# Nanobody design review: molybdopterin synthase sulfur carrier subunit

A phenylalanine on a loop near the C-terminus marks this site on the molybdopterin synthase sulfur carrier subunit from Actinomycetes. Beside it, strands present a hydrophobic patch bordered by charged side chains.

Target sequence: MADGTKAVEVRYFAAAEAVTGIRSEVVHLTARADLRELRTVLVDRHGPDLGRILAVAGYLLGPAADGRGDGEFTRELSTKVGARVDVMPPFAGG

Starting nanobody: ELQLVESGGGLVQAGGSLTVSCAASGDTFLIFIMGWSRQAPGKERELVAEISRKDNTFYADTVKGRFTISRDNAKNTLYLQMNSLKPEDTAMYYCAAMTRRGGEPSPHWGQGTQVTVSG

Modelled complex:
């Protein structure tokens, strides 16, 4: 068991998928990671083009693997992350 | 299925106020966020405001302090109160909702309601 880290699946939607070139990936974060740590890791991996997207993105947190309480949408970076995070740019270009 | 129907658009003088509404029907329990976007002629559609299931709101910088998003969960209705309107607010205003089914998010849009600000 990695007591200091956890695996988090990140899924990219819309402009975020376009900038990263991938639909999803796994990142390793500290066990108590929040969205702020996630953002830092993702920008480090993918560069400033993703950073621009994340400045206006919201996040859908997903405990959905158990099917209950599919997680909530948030823009609050102090929110702790679980096993999955969906990166969702805003309602633009419908 | 989910349906979104906007209403309340119209012609208003600069400096005036207007409220647009969006009635949601169908699988409304699947909605986790709702919002308003707008599209002016010759421009790309842009986010105006959004509201989460927990009533957390977000506003574009161009409308902060002038527009207020709210909803009435009992009526499944989303509102956008627009004050201090300017000619540059002229646009088609679209209601939007994001649903989640089986872990998969899906966007939905209404047909739009026109807001025209003259003067």

All structures and changes in binding described here come from computation, not measurement. Numbering is sequential along each chain and follows no antibody scheme. Every replacement is in the binder, and each step is compared with the current lead.

## Around the target's Phe91 and Arg75

Step 1, Ala97Asp in CDR3, comes out far behind in the prediction. The alanine only grazes the target's Phe91, and the variant cannot be placed reliably. A charge at the base of this loop may disturb its fold.

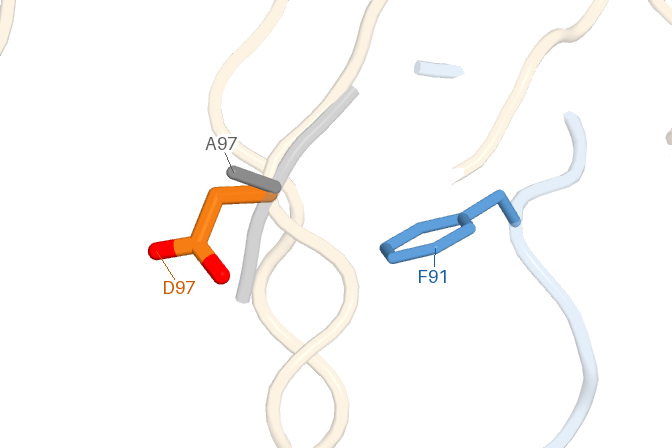
Ala97Asp overlaid on the earlier pose near target Phe91, with the old side chain gray, the new one orange and the target blue. Only one of the repeated predictions is pictured each time, with dashes for its possible hydrogen bonds; the text counts only contacts that most of the models share.

Step 2, the adjacent Ala96Tyr, is predicted to be harmless but no improvement, and is not kept. Alanine rests against the target's Phe91, whereas tyrosine finds no lasting partner. New contacts elsewhere, including binder Pro107 with target Phe91, may compensate.

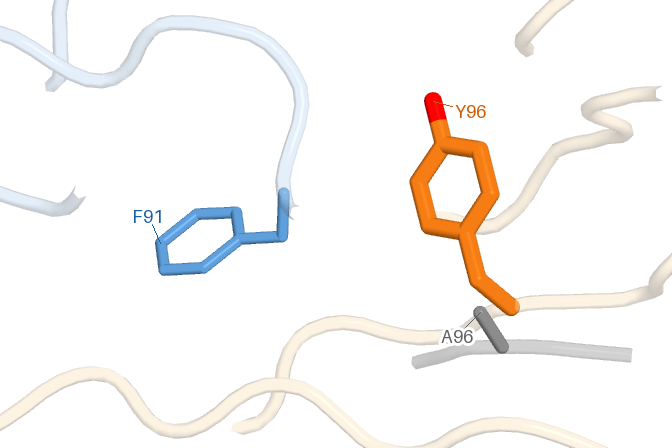
Ala96Tyr beside the target's Phe91.

With Phe58Asp in CDR2, step 3, predicted binding is weaker. The ring lies against the target's Arg75. Although aspartate could in principle pair with arginine, no dependable pose emerges, suggesting that nonpolar contact matters more here.

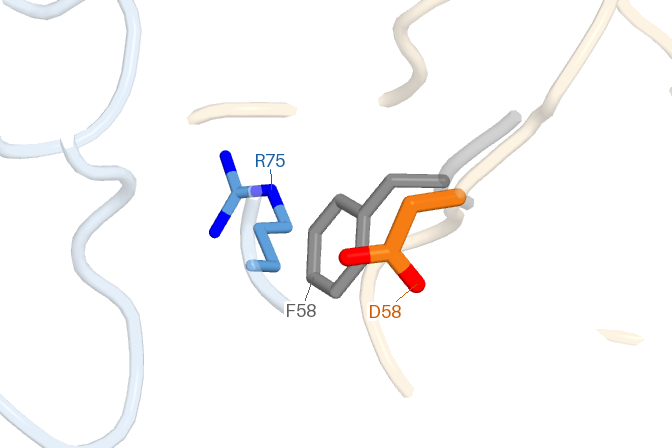
Phe58Asp with the target's Arg75.

Step 4, Met34Leu in CDR1, comes out level in the prediction and is set aside. Both side chains merely brush the target's Phe91, consistent with a conservative exchange at a marginal contact.

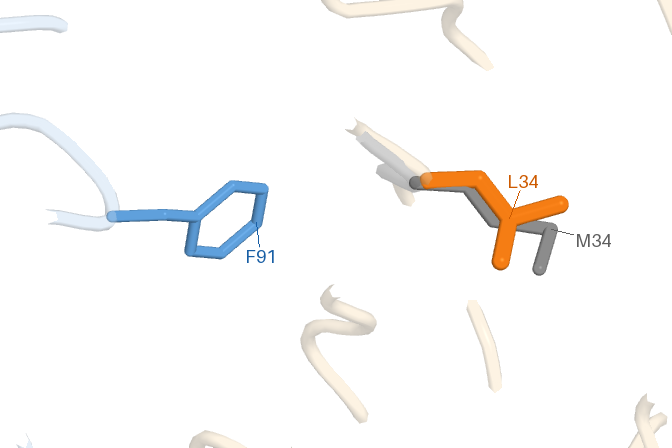
Met34Leu near the target's Phe91.

## The arginine borders and the patch between them

Step 5 combines Glu50Gln in CDR2 with Gly103Ala in CDR3, and predicted binding is much weaker. In the current lead, Glu50 forms a salt bridge with the target's Arg75, and the Gly103 backbone hydrogen-bonds to the target's Arg11. The variant's placement is uncertain. Lost charge or reduced backbone freedom could be responsible, and this pair cannot separate them.

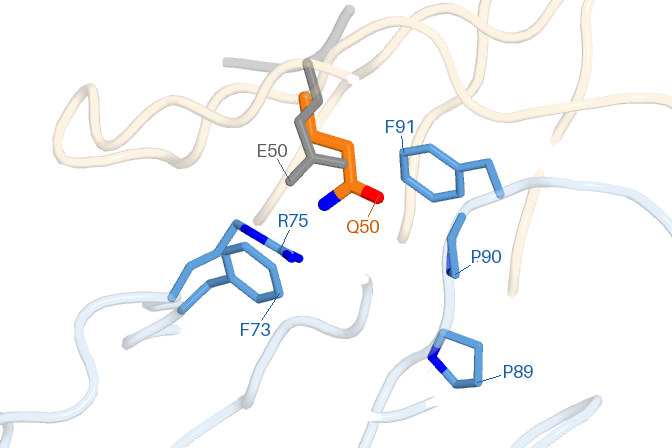
Glu50Gln among target residues Phe73, Arg75, Pro90 and Phe91.

Ile33Trp in CDR1, step 6, is predicted to be harmful. Isoleucine touches both Phe73 and Phe91 of the target, while the tryptophan variant has no reliable pose. An indole may be too large for the space by these rings.

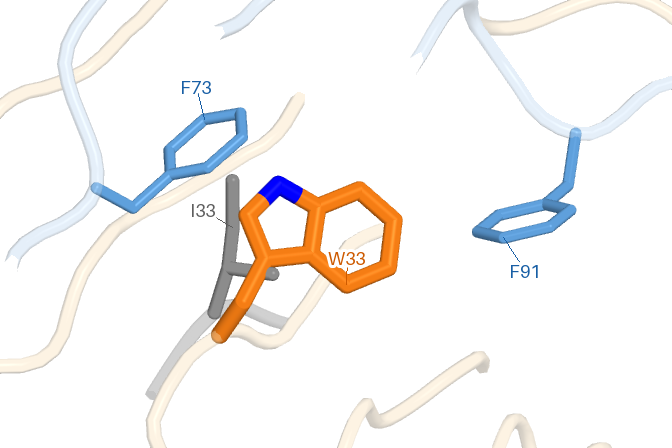
Ile33Trp with the target's Phe73 and Phe91.

Step 7 pairs Phe58Leu in CDR2 with Arg100Leu in CDR3 and comes out ahead in the prediction, so both enter the current lead. Leu58 retains the contact with target Arg75 and also reaches Pro90. Binder Glu50 gains contact with that proline and a hydrogen bond to the target's Phe91 backbone.

The old Arg100 hydrogen-bonds to the backbone of target Leu61 and Asp70, but sits close to the like charges of target Arg11 and Arg84. Leucine gives up those bonds while staying against target Leu60. Relief of repulsion is a plausible benefit, though neither replacement can be credited alone.

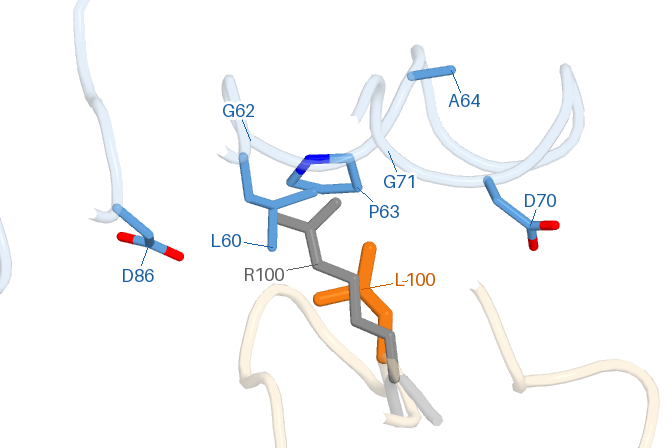
Arg100Leu amid target residues including Leu60, Asp70, Gly71 and Asp86.

## The hydrophobic face from Phe13 to Phe73

In step 8, Pro105Asn in CDR3 makes predicted binding far weaker. Proline covers the target's Phe13, Leu60 and Met88, and the variant yields no trustworthy arrangement. A polar, more flexible asparagine probably suits this patch poorly and may loosen the loop.

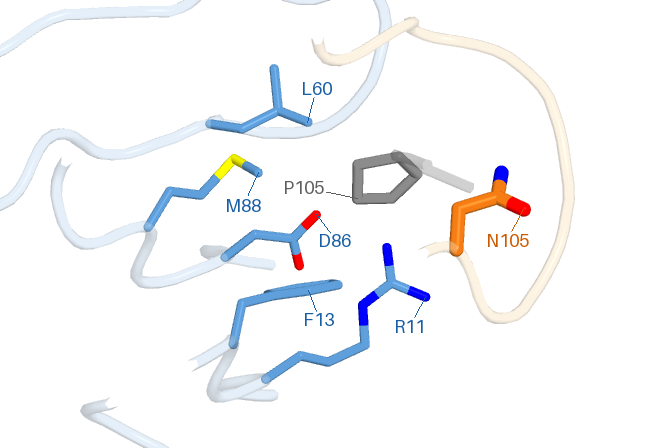
Pro105Asn overlaid on the earlier pose, near target Phe13, Leu60 and Met88.

Step 9, Ile33Leu in CDR1, is predicted to be helpful and is carried forward. Leucine meets the same target rings, Phe73 and Phe91, so the contacts do not explain the gain. Moving the branch point at unchanged size may simply improve the fit.

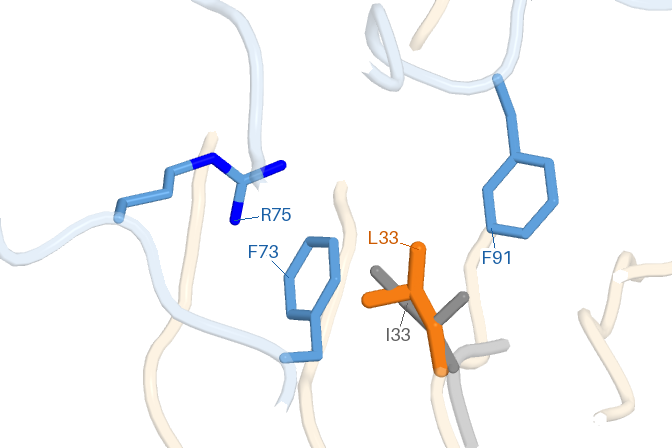
Ile33Leu with target Phe73, Arg75 and Phe91.

Step 10 makes two CDR1 replacements, Phe32Val and Leu33Trp, and falls far behind in the prediction. Binder Phe32 spans the target's Leu60, Phe73 and Met88, with Leu33 alongside on Phe73 and Phe91. The variant cannot be positioned with confidence. Tryptophan is already unfavorable in step 6, and shrinking position 32 may add to the cost.

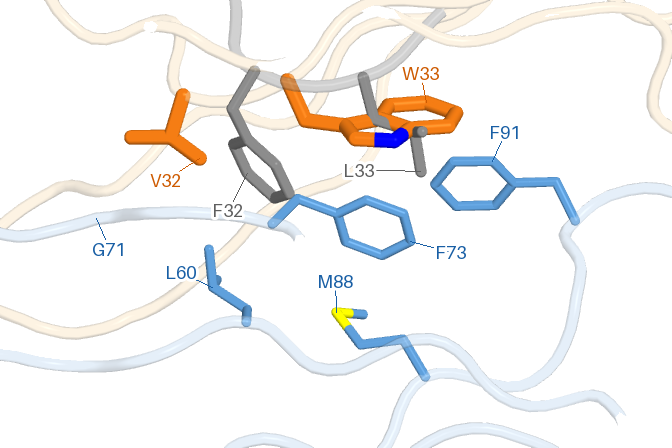
Phe32Val and Leu33Trp facing target Leu60, Phe73, Met88 and Phe91.

## CDR3 along the target's strands

Pro105Trp, step 11, is predicted to be very harmful. Tryptophan keeps proline's contacts with target Phe13, Leu60 and Met88 and adds a hydrogen bond to Asp86, so the contacts alone do not account for the loss. Together with the asparagine result, this suggests a need for proline's compact shape or backbone constraint.

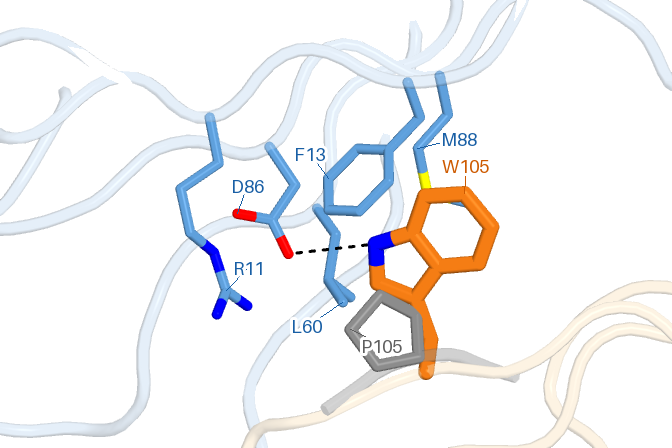
Pro105Trp with target Phe13, Leu60, Asp86 and Met88.

Step 12, Gly103Glu, leaves predicted binding about the same and is not adopted. The backbone hydrogen bond to target Arg11 survives and a salt bridge to target Arg84 appears, but binder Met98 loses contact with target Met88. These changes may cancel. Glycine appears dispensable here, which makes Glu50Gln the likelier cause of the loss in step 5.

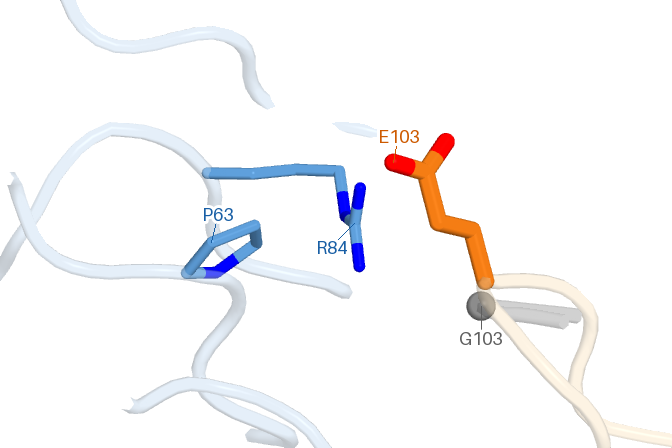
Gly103Glu near the target's Pro63 and Arg84.

Met98Arg, step 13, comes out behind in the prediction. Both side chains lie against the target's Met88 and Phe91. The likely penalty is the cost of taking a charge out of water and placing it among nonpolar groups.

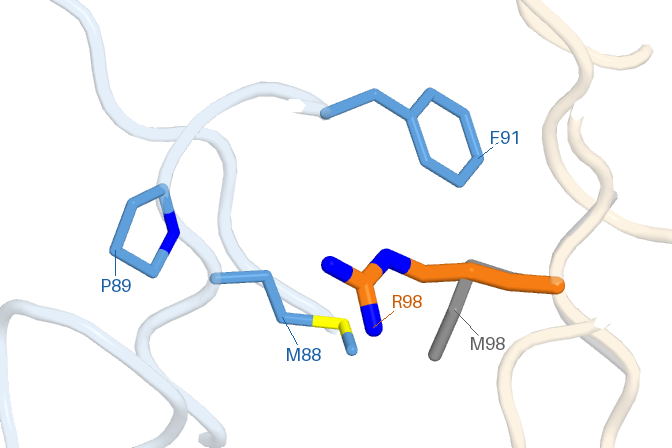
Met98Arg beside target Met88, Pro89 and Phe91.

## Around the target's Glu72 and Phe73

Step 14 joins Phe32Leu in CDR1 with Ser52Val in CDR2, and predicted binding is weaker. Leu32 still meets target Leu60 and Phe73 but no longer reaches Met88, while valine touches Phe73 as serine does. The salt bridge from binder Lys54 to target Glu72 also disappears. Either replacement could contribute.

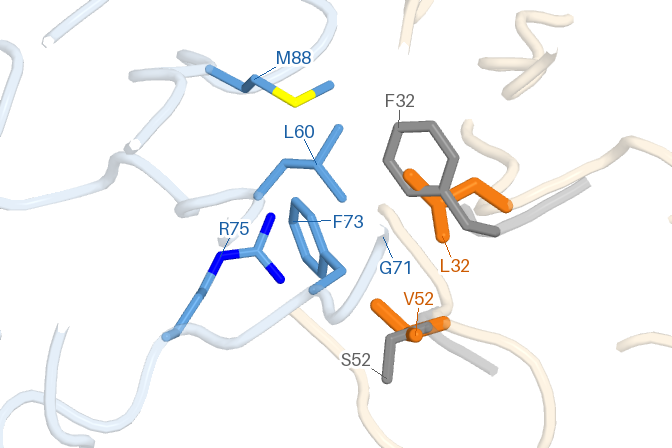
Phe32Leu and Ser52Val with target Leu60, Phe73, Arg75 and Met88.

Step 15, Phe32Thr alone, lands far behind in the prediction. The small, polar threonine loses target Leu60 and Met88 and only skims Phe73. Binder Ser52 and Leu58 also lose contacts, suggesting that the phenyl ring helps seat CDR2 as well as covering the patch.

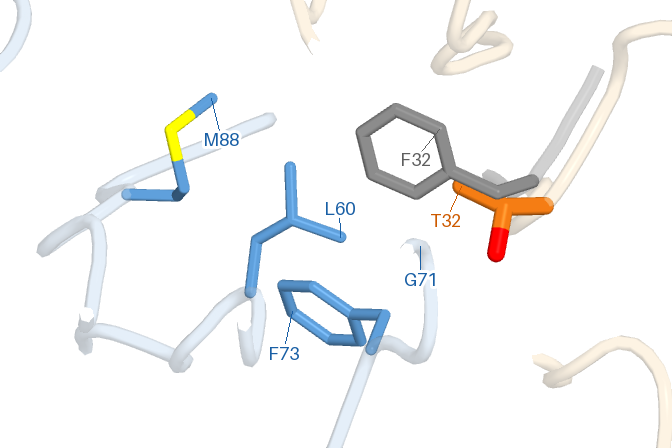
Phe32Thr opposite target Leu60, Gly71, Phe73 and Met88.

Arg53Tyr in CDR2, step 16, is predicted to be neutral, and the current lead stands. Arginine has no stable partner, and tyrosine makes only glancing contact with target Glu72 and Phe73, as befits a peripheral position.

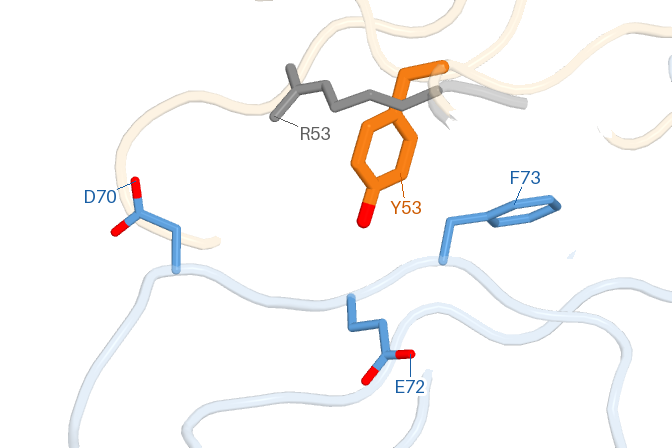
Arg53Tyr near target Asp70, Glu72 and Phe73.

With Ser52Asp in CDR2, step 17, predicted binding is stronger, and the replacement is kept. Both residues sit against the target's Phe73, so the contacts leave the gain unexplained. Longer-range attraction to target Arg75 is conceivable, but no new salt bridge appears.

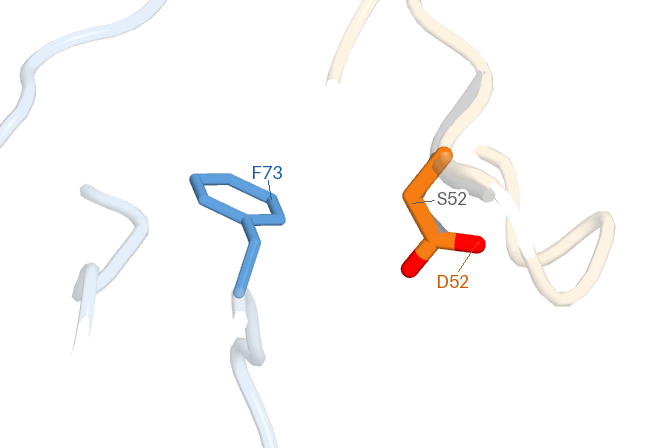
Ser52Asp beside the target's Phe73.

## The interface as a whole

The best design overall carries Ile33Leu, Ser52Asp, Phe58Leu and Arg100Leu. It comes out far ahead of the starting nanobody in the prediction, with a confidently modelled interface.

Final sequence: ELQLVESGGGLVQAGGSLTVSCAASGDTFLIFLMGWSRQAPGKERELVAEIDRKDNTLYADTVKGRFTISRDNAKNTLYLQMNSLKPEDTAMYYCAAMTLRGGEPSPHWGQGTQVTVSG

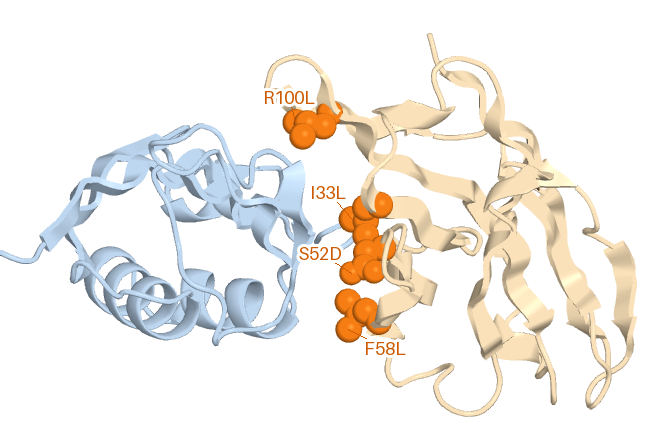
The final complex, with the target pale blue, the binder pale orange and side chains that differ from the start as orange spheres.

The predictions favor a closely fitted hydrophobic center. Binder Phe32 supplies an aromatic ring across target Leu60, Phe73 and Met88, and Pro105 a compact, rigid cover for Phe13, Leu60 and Met88. Target Phe91 is best served by medium-sized nonpolar side chains, leucine at binder position 33 and methionine at 98. Leucines at 58 and 100 are favored as a pair.

Around that center, the favored binder has aspartate at 52 and keeps salt bridges from its Glu50, Lys54 and Glu104 to target Arg75, Glu72 and Arg11, respectively, although none of those bridges is tested in isolation. Binder positions 34, 53, 96 and 103 tolerate the single replacements tried without predicted gain. The predictions argue against smaller side chains at 32, tryptophan at 33, replacing Pro105, aspartate at 58 or 97, and arginine at 98.